# Mutating a minibinder against YbeY

The surface this minibinder covers is the face of a β-sheet, together with the helices and loops around it, where hydrophobic and aromatic side chains lie among charged ones. It belongs to the tetrapod protein YbeY metalloendoribonuclease L homeolog isoform X1. Every structure and every verdict on binding here comes from computation, and none from experiment.

Target sequence: MYKNSTYCYSYRGMSLILRNAQHAVPLYRAHLRFSLDIARSCLKVKNFDLGIICVNNARIQHINRVYRGQDSVTDVLSFPFHEDLNPSLLPIPATPDEYNLGDIYLGVAFIYEQCQKTQEDYRSILTITAVHGLCHLLGHKHNNPEKWKQQMFEKETEILNEINRVTGSKLKPLSTNHY

Starting binder sequence: DIYRRLIEIAIPILRELAKKGKLAPHEIWLVEFLAEDDDDDDDDDDEEQNELIYRRLLRIVRRALRR

This is the structural model for those sequences.
């Protein structure tokens, strides 16, 4: 028997938690959500939950201090649910409750300020930064052997190219010096 | 919205687990951020977000109880 009454759950398209916890700068919520949904499709992880929390400078500095020992503002912090992943493999959850990538904190005010200094497009850099954080949740690394840096750059490029194809944008990965 | 009520029940439990040292610092932040109102949320998808939030809070509880 087919299940025609089974509808396309809005929950499947909304497995992304996107919380705006700041008032300092605009957040283009729909654009960011759409871009991240493309990225999750590229990575074949749309069936995993993901949290994106947008915060001001003071809050991300606090998190960075406590978690990384760095008393500084930063653009992104990633908290993976699945630790020690092989970036070449998808996570393998042991239970349905483990279909979770973890969470990304975006320092959106910091990103905005940096974009004003560099004359870069805030909406673009925000998207690129979120994709970068997503790759970290999947085990990609950029501060390890050069091979891993290249693999992460290639993965980011692949994702951004798909976003560009769908949206008509011209996103490129940030340089490693940006970190 | 039943998930909003479930969230309201879950938050005090998670705060108690935090007092007992059962939550990592980033889990404490996440719990508090997810308890806050969304500043830009004016869409009808609040109920879907609340279900996702509740599921995430339950995962934190489960991990905390294993610690």

The binder has 67 residues and meets the target through its second helix, an acidic loop and its third helix. Each variant is made from the running best, which at first is the starting design, and is compared with it. Mutations are always in the binder, and target residues are identified as such.

## 1. W29→L

Is the W29→L variant worth pursuing for binding? Yes, it is predicted to bind far better, and it becomes the running best.

In the second helix, W29 lies against the target's H62, I63, V66 and Y67. Leucine gives up H62 and V66, keeps I63 and Y67, and adds the target's F79 and Y105. The smaller side chain probably settles among these aromatic rings in a way the broad, rigid indole cannot.

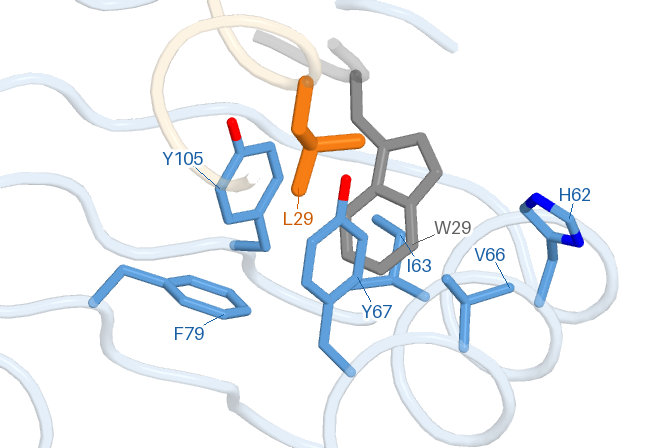
W29→L with target H62, I63, V66, Y67, F79 and Y105; in the close-ups the old side chain is gray, the new one orange and the target's residues blue. Dashes in these pictures mark polar contacts in a single prediction; only those that persist from model to model count as bonds in the text.

## 2. D39→S

Does predicted binding get worse or better with D39→S? Most likely neither, so the running best stands.

D39, in the acidic loop, hydrogen-bonds to the target's H23, whereas serine only grazes N20 and H23. Elsewhere, binder L34 gains a backbone hydrogen bond to target R19, and binder D43 loses a salt bridge to target R29. Either these changes offset each other or the bond to H23 is worth little.

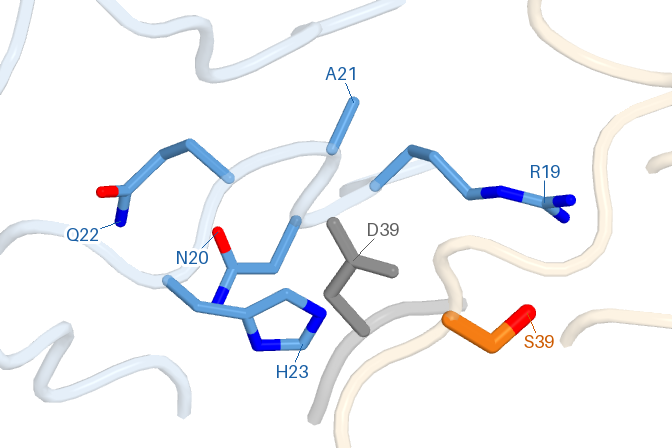
D39→S beside target R19, N20, A21, Q22 and H23.

## 3. L29→N and F33→Q

How does the variant with L29→N and F33→Q compare with the running best in predicted affinity? It falls far short and is set aside.

Asparagine hydrogen-bonds to the target's Y105 but loses leucine's contacts with I63 and F79. One helical turn along, F33 sits against the target's A21, I53, V55, R59, I63 and Y105, of which glutamine keeps only R59 and Y105. Polar amides seem poor cover for this largely hydrophobic patch, though the loss cannot be divided between the two mutations.

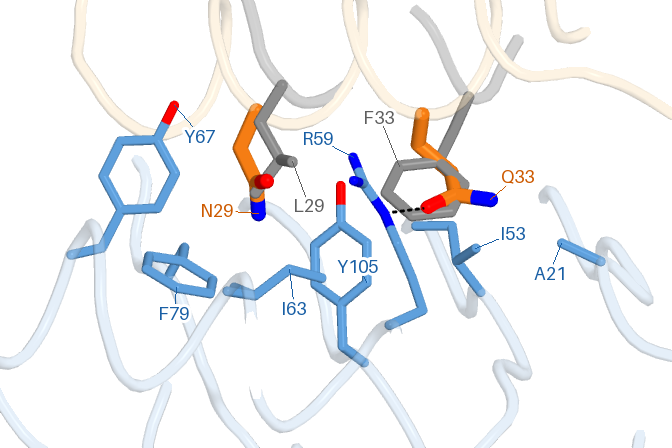
L29→N and F33→Q among target A21, I53, R59, I63, Y67, F79 and Y105.

## 4. I53→W

Is I53→W harmful or helpful to the modelled complex? Very harmful, and isoleucine stays.

Both side chains rest on the target's I17 from the third helix, so the extra bulk finds no new partner. Binder L30 loses contact with target D103, and the acidic loop's contacts shift. Tryptophan may crowd the site and displace its neighbors, but the contacts alone do not explain so large a loss.

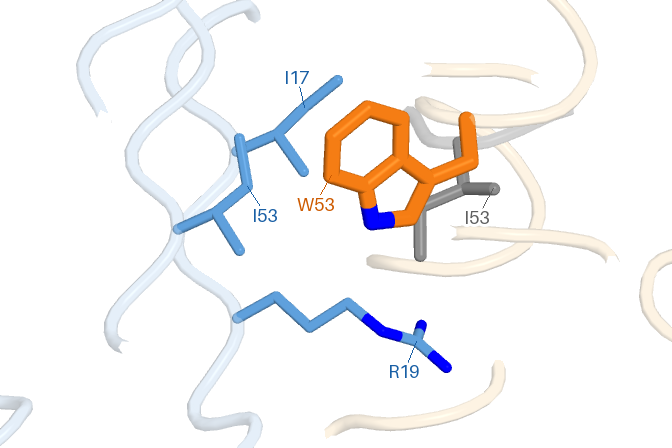
I53→W near target I17, R19 and I53.

## 5. D39→N and D40→E

Do D39→N and D40→E hurt or help predicted binding? Neither, and the running best is unchanged.

Asparagine loses D39's hydrogen bond to the target's H23 and only brushes N20. D40 touches the target's N20 and forms a salt bridge with its R29, while glutamate finds no lasting partner. That these losses cost so little suggests this part of the loop contributes only weakly.

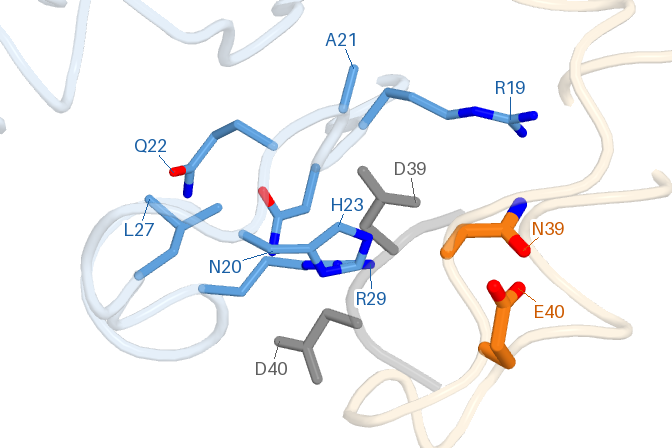
D39→N and D40→E near target R19, N20, H23, L27 and R29.

## 6. F33→M and R56→F

After F33→M and R56→F, is the binder expected to bind more or less avidly? Much less avidly, it seems, so neither is kept.

Methionine still reaches the target's I53, R59 and Y105, but misses A21, V55 and I63, which the ring covers. In the third helix, R56 lies along the target's I17 and D49 and forms a salt bridge with its D103. Phenylalanine keeps the packing and adds L50 and G51, but has no charge to pair. Either the thinner hydrophobic cover or the missing salt bridge could be responsible.

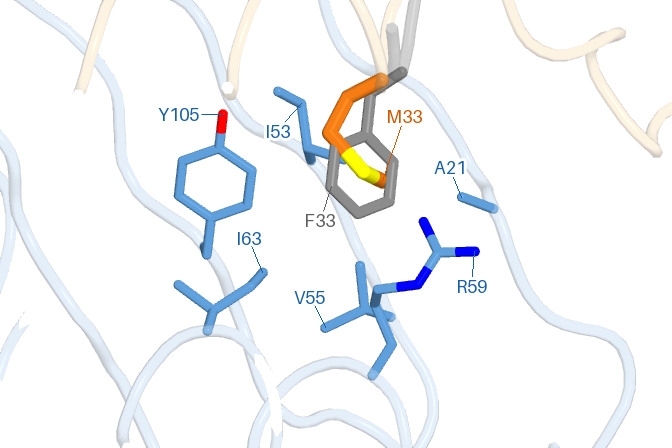
F33→M with target A21, I53, V55, R59, I63 and Y105.

## 7. L29→M and R56→H

Is the variant with L29→M and R56→H worth pursuing? No, it is predicted to bind far worse and is dropped.

Methionine touches the same target residues as leucine. Histidine keeps the target's I17 but loses D49, and its link to D103 becomes a hydrogen bond in place of a salt bridge. Binder D38 also loses contacts with target R19 and R29. Suspicion falls on the shorter, mostly uncharged histidine, although methionine could fit less well despite having the same neighbors.

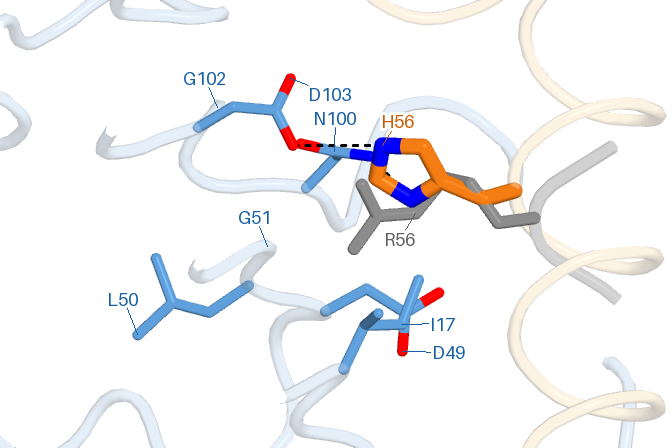
R56→H near target I17, D49, N100 and D103.

## 8. D41→Q and L52→A

Does predicted binding get worse or better with D41→Q and L52→A? Better, most likely, and this variant becomes the running best, carrying both mutations along with L29.

In the loop, D41 has no stable contact, and glutamine merely skims the target's R19. In the third helix, L52 touches the target's S15 and L16, while alanine keeps only S15. Binder Q49 loses a hydrogen bond to the backbone of target L16. However, binder L34 now meets target I17, and binder R59 gains packing on target D49 and a hydrogen bond to the backbone of target Y99.

A smaller side chain may let the helix seat better, or removing a charge from the crowded acidic loop may help. The pair does not tell us which.

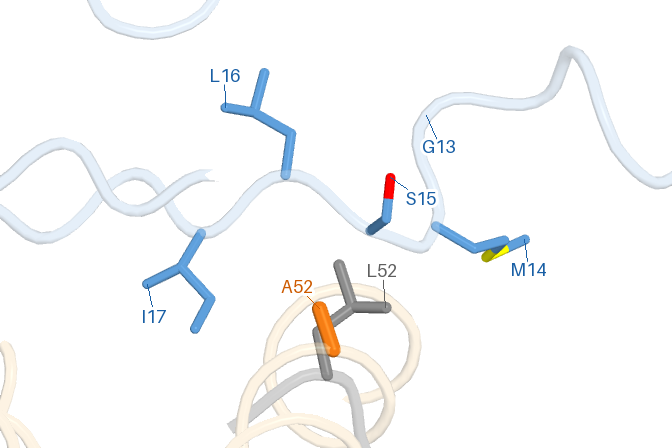
L52→A beside target M14, S15, L16 and I17.

## 9. R56→S

How does the R56→S variant compare with the running best in predicted affinity? It falls short, and arginine stays.

In the running best, R56 lies against the target's I17 and D49 and forms salt bridges with its D49 and D103. Serine is neutral and hardly reaches I17 or D49. This single mutation shows that the position matters, but it removes length and charge together.

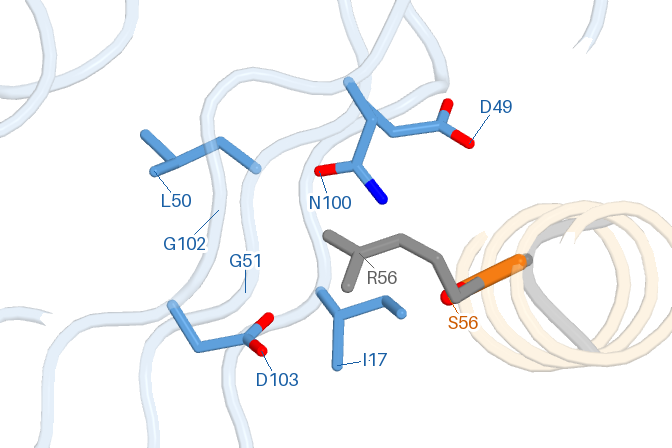
R56→S near target I17, D49, G51 and D103.

## 10. D39→P and D45→E

Are D39→P and D45→E harmful or helpful to the modelled complex? Roughly neutral, so neither is carried forward.

Proline rests on the target's H23, which D39 only grazes in the running best. At the start of the third helix, glutamate forms a salt bridge with the target's R33, which the shorter D45 scarcely reaches. Meanwhile binder D40 loses its packing on target N20, and binder R56 its packing on target D49. The gains may be offset, or simply small.

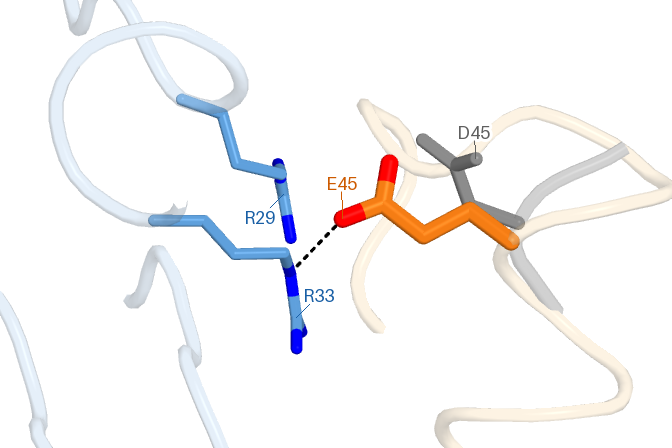
D45→E with target R29 and R33.

## 11. R4→V

Does R4→V hurt or help predicted binding? Neither, and the running best keeps R4.

This position is in the first helix, away from the interface, and neither arginine nor valine makes a lasting contact with the target. With no interaction to gain or lose, even a marked change in chemistry can leave the prediction much as it was.

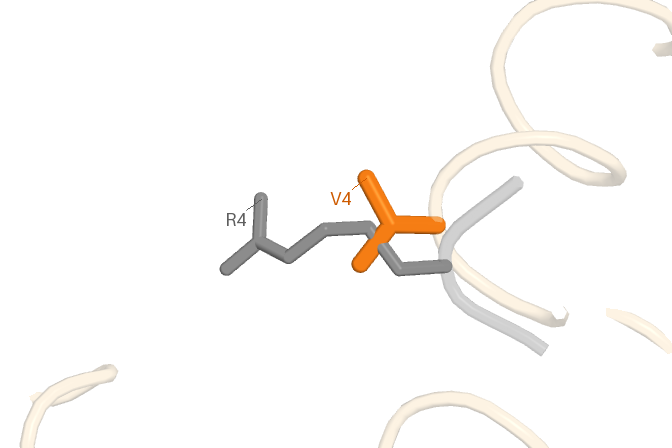
R4→V, with no target residue close enough to be drawn.

## 12. Q49→N

After Q49→N, is the binder expected to bind more or less avidly? Apparently neither, so Q49 remains.

From the third helix, glutamine touches the target's I17 and hydrogen-bonds to the backbone of its L18. Asparagine keeps that bond and trades the I17 contact for a hydrogen bond to target R33. Either amide seems able to satisfy the backbone of this strand.

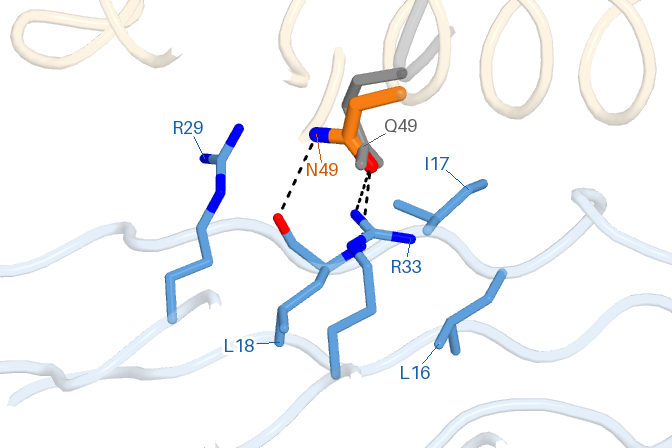
Q49→N beside target L16, I17, L18, R29 and R33.

## 13. D45→E

Is the D45→E variant worth pursuing? Not for binding, which is predicted to be essentially unchanged, and the running best stands.

Without the proline of variant 10, glutamate again forms a salt bridge with the target's R33, and here it also touches the target's R29. Binder D40 again loses its packing on target N20. A salt bridge at the rim of an interface competes with water, which may be why this one adds so little.

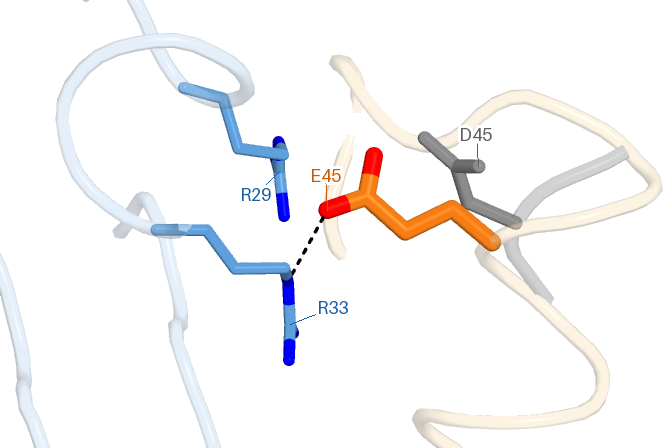
D45→E alone, with target R29 and R33.

## 14. L29→V and R63→F

Does predicted binding get worse or better with L29→V and R63→F? Worse, most likely, and both are discarded.

Valine keeps the target's I63, Y67 and Y105 but no longer reaches F79. Near the end of the third helix, R63 lies on the target's F81 and D97 and forms a salt bridge with its E98. Phenylalanine touches these same residues but cannot pair with an acid. Lost reach at 29 and lost charge at 63 are both plausible causes.

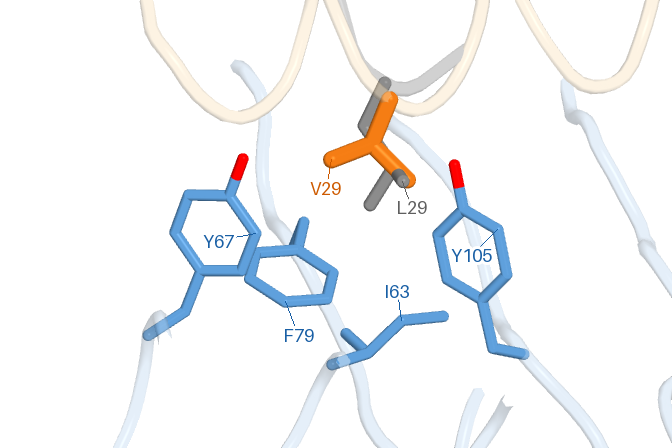
L29→V among target I63, Y67, F79 and Y105.

## 15. R56→Q

How does the R56→Q variant compare with the running best in predicted affinity? It falls short and is not kept.

Unlike serine, glutamine is long enough to stay against the target's I17 and D49, yet it too loses the salt bridges to D49 and D103. Since preserving the packing does not preserve the predicted binding, arginine's positive charge is probably what this acidic site needs.

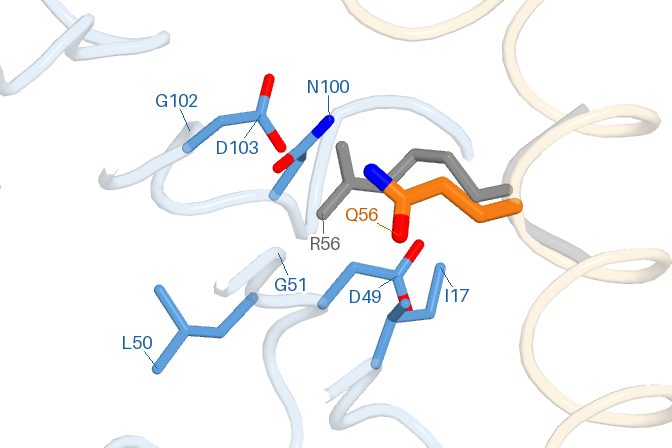
R56→Q near target I17, D49, G51 and D103.

## 16. L29→H and R55→I

Are L29→H and R55→I harmful or helpful to the modelled complex? Very harmful, so the running best stands.

Histidine keeps the target's Y67, F79 and Y105, adds D103 and hydrogen-bonds to Y105, but loses I63. Binder P25 also loses its backbone hydrogen bond to target Y67. In the third helix, R55 forms a salt bridge with the target's D49, whereas isoleucine makes no lasting contact. A polar ring in the hydrophobic patch and a lost charge pair could each contribute.

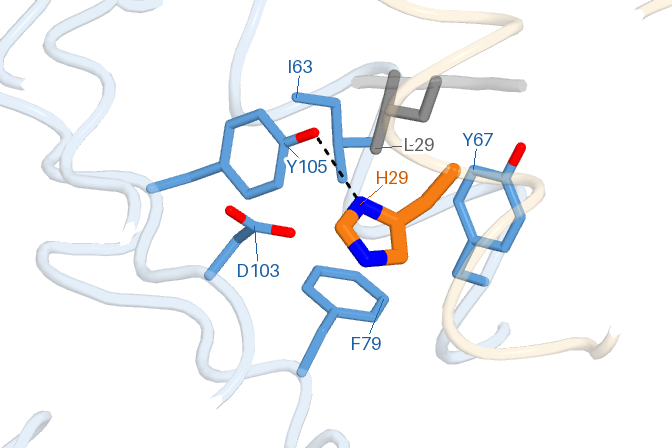
L29→H among target I63, Y67, F79, D103 and Y105.

## 17. P25→R and D40→Q

Do P25→R and D40→Q hurt or help predicted binding? Neither, and they are not adopted.

At the start of the second helix, arginine keeps proline's packing and backbone hydrogen bond with the target's Y67, and adds a bond to the backbone of its V66. Glutamine keeps D40's hydrogen bond to the target's N20 and exchanges a backbone bond with target R29 for a bond to the backbone of target L27. Both positions appear tolerant, unless their effects cancel.

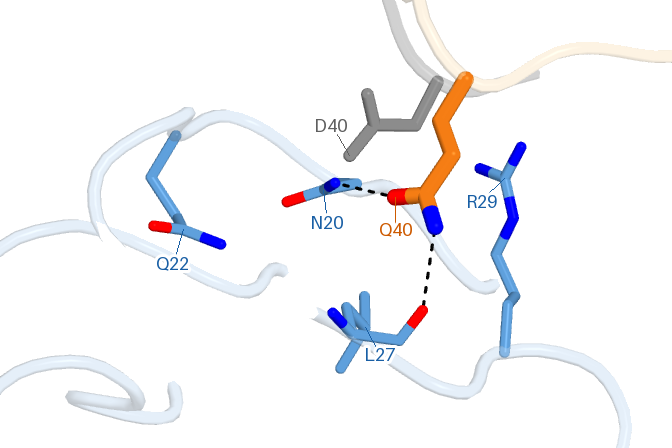
D40→Q near target N20, Q22, L27 and R29.

## 18. L29→R and R56→I

After L29→R and R56→I, is the binder expected to bind more or less avidly? Much less avidly, it seems, and the variant is set aside.

The binder cannot be placed reliably on the target, so there are no new contacts to read. The mutations put a charge where leucine meets the target's I63 and aromatic rings, and remove the charge that pairs with its D49 and D103. Both changes look unsuitable, but their shares are unknown.

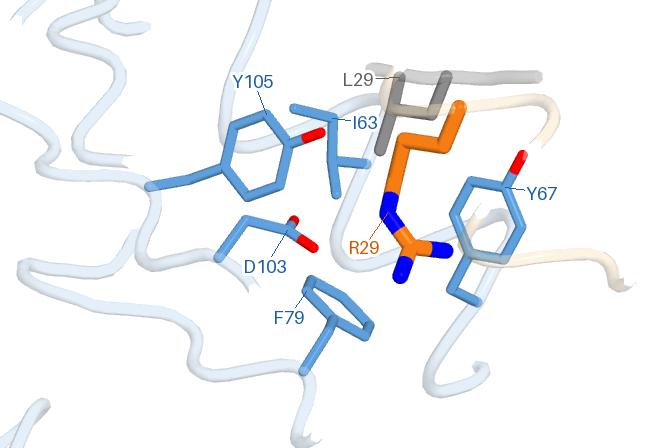
L29→R with target I63, Y67, F79, D103 and Y105.

## What this target wants from a binder

The best design overall is variant 8, which carries W29→L, D41→Q and L52→A. It is predicted to bind far better than the starting design, and its interface is modelled with confidence.

Final binder sequence: DIYRRLIEIAIPILRELAKKGKLAPHEILLVEFLAEDDDDQDDDDDEEQNEAIYRRLLRIVRRALRR

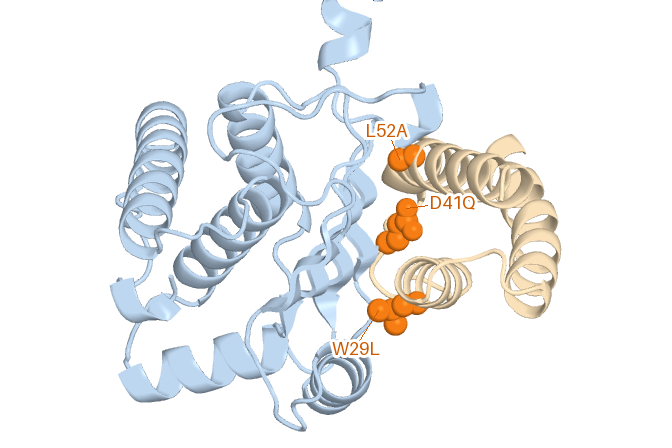
The whole final complex, with the target pale blue, the binder pale orange and the side chains that differ from the start as orange spheres.

The predictions favor hydrophobic side chains on the second helix, fitted to the patch around the target's I53, V55, I63, Y67, F79 and Y105. Leucine at binder position 29 clearly beats tryptophan, and F33 covers much of the remaining patch, with L30 alongside. Every other replacement at 29 or 33 fares worse, though each comes with a second mutation.

On the third helix, they favor positive charge facing the target's D49, D97, E98 and D103. The evidence is firmest for binder R56, which neither serine nor glutamine can replace. Binder R55, R59, R63 and R66 also form modelled salt bridges, but none is tested alone. Near the target's S15 and I17, modest size is preferred, with isoleucine at binder position 53 and alanine at 52, the latter supported only together with Q41. Either glutamine or asparagine serves at binder position 49.

Binder E36 and D38 pair with target arginines in the model, while binder positions 4, 25, 39, 40 and 45 accept the changes tried with little effect. The predictions argue against tryptophan at 29 or 53, against removing the charge at 56 and, less directly, against polar side chains in the hydrophobic patch. Extra hydrogen bonds and salt bridges around the rim bring no clear predicted gain.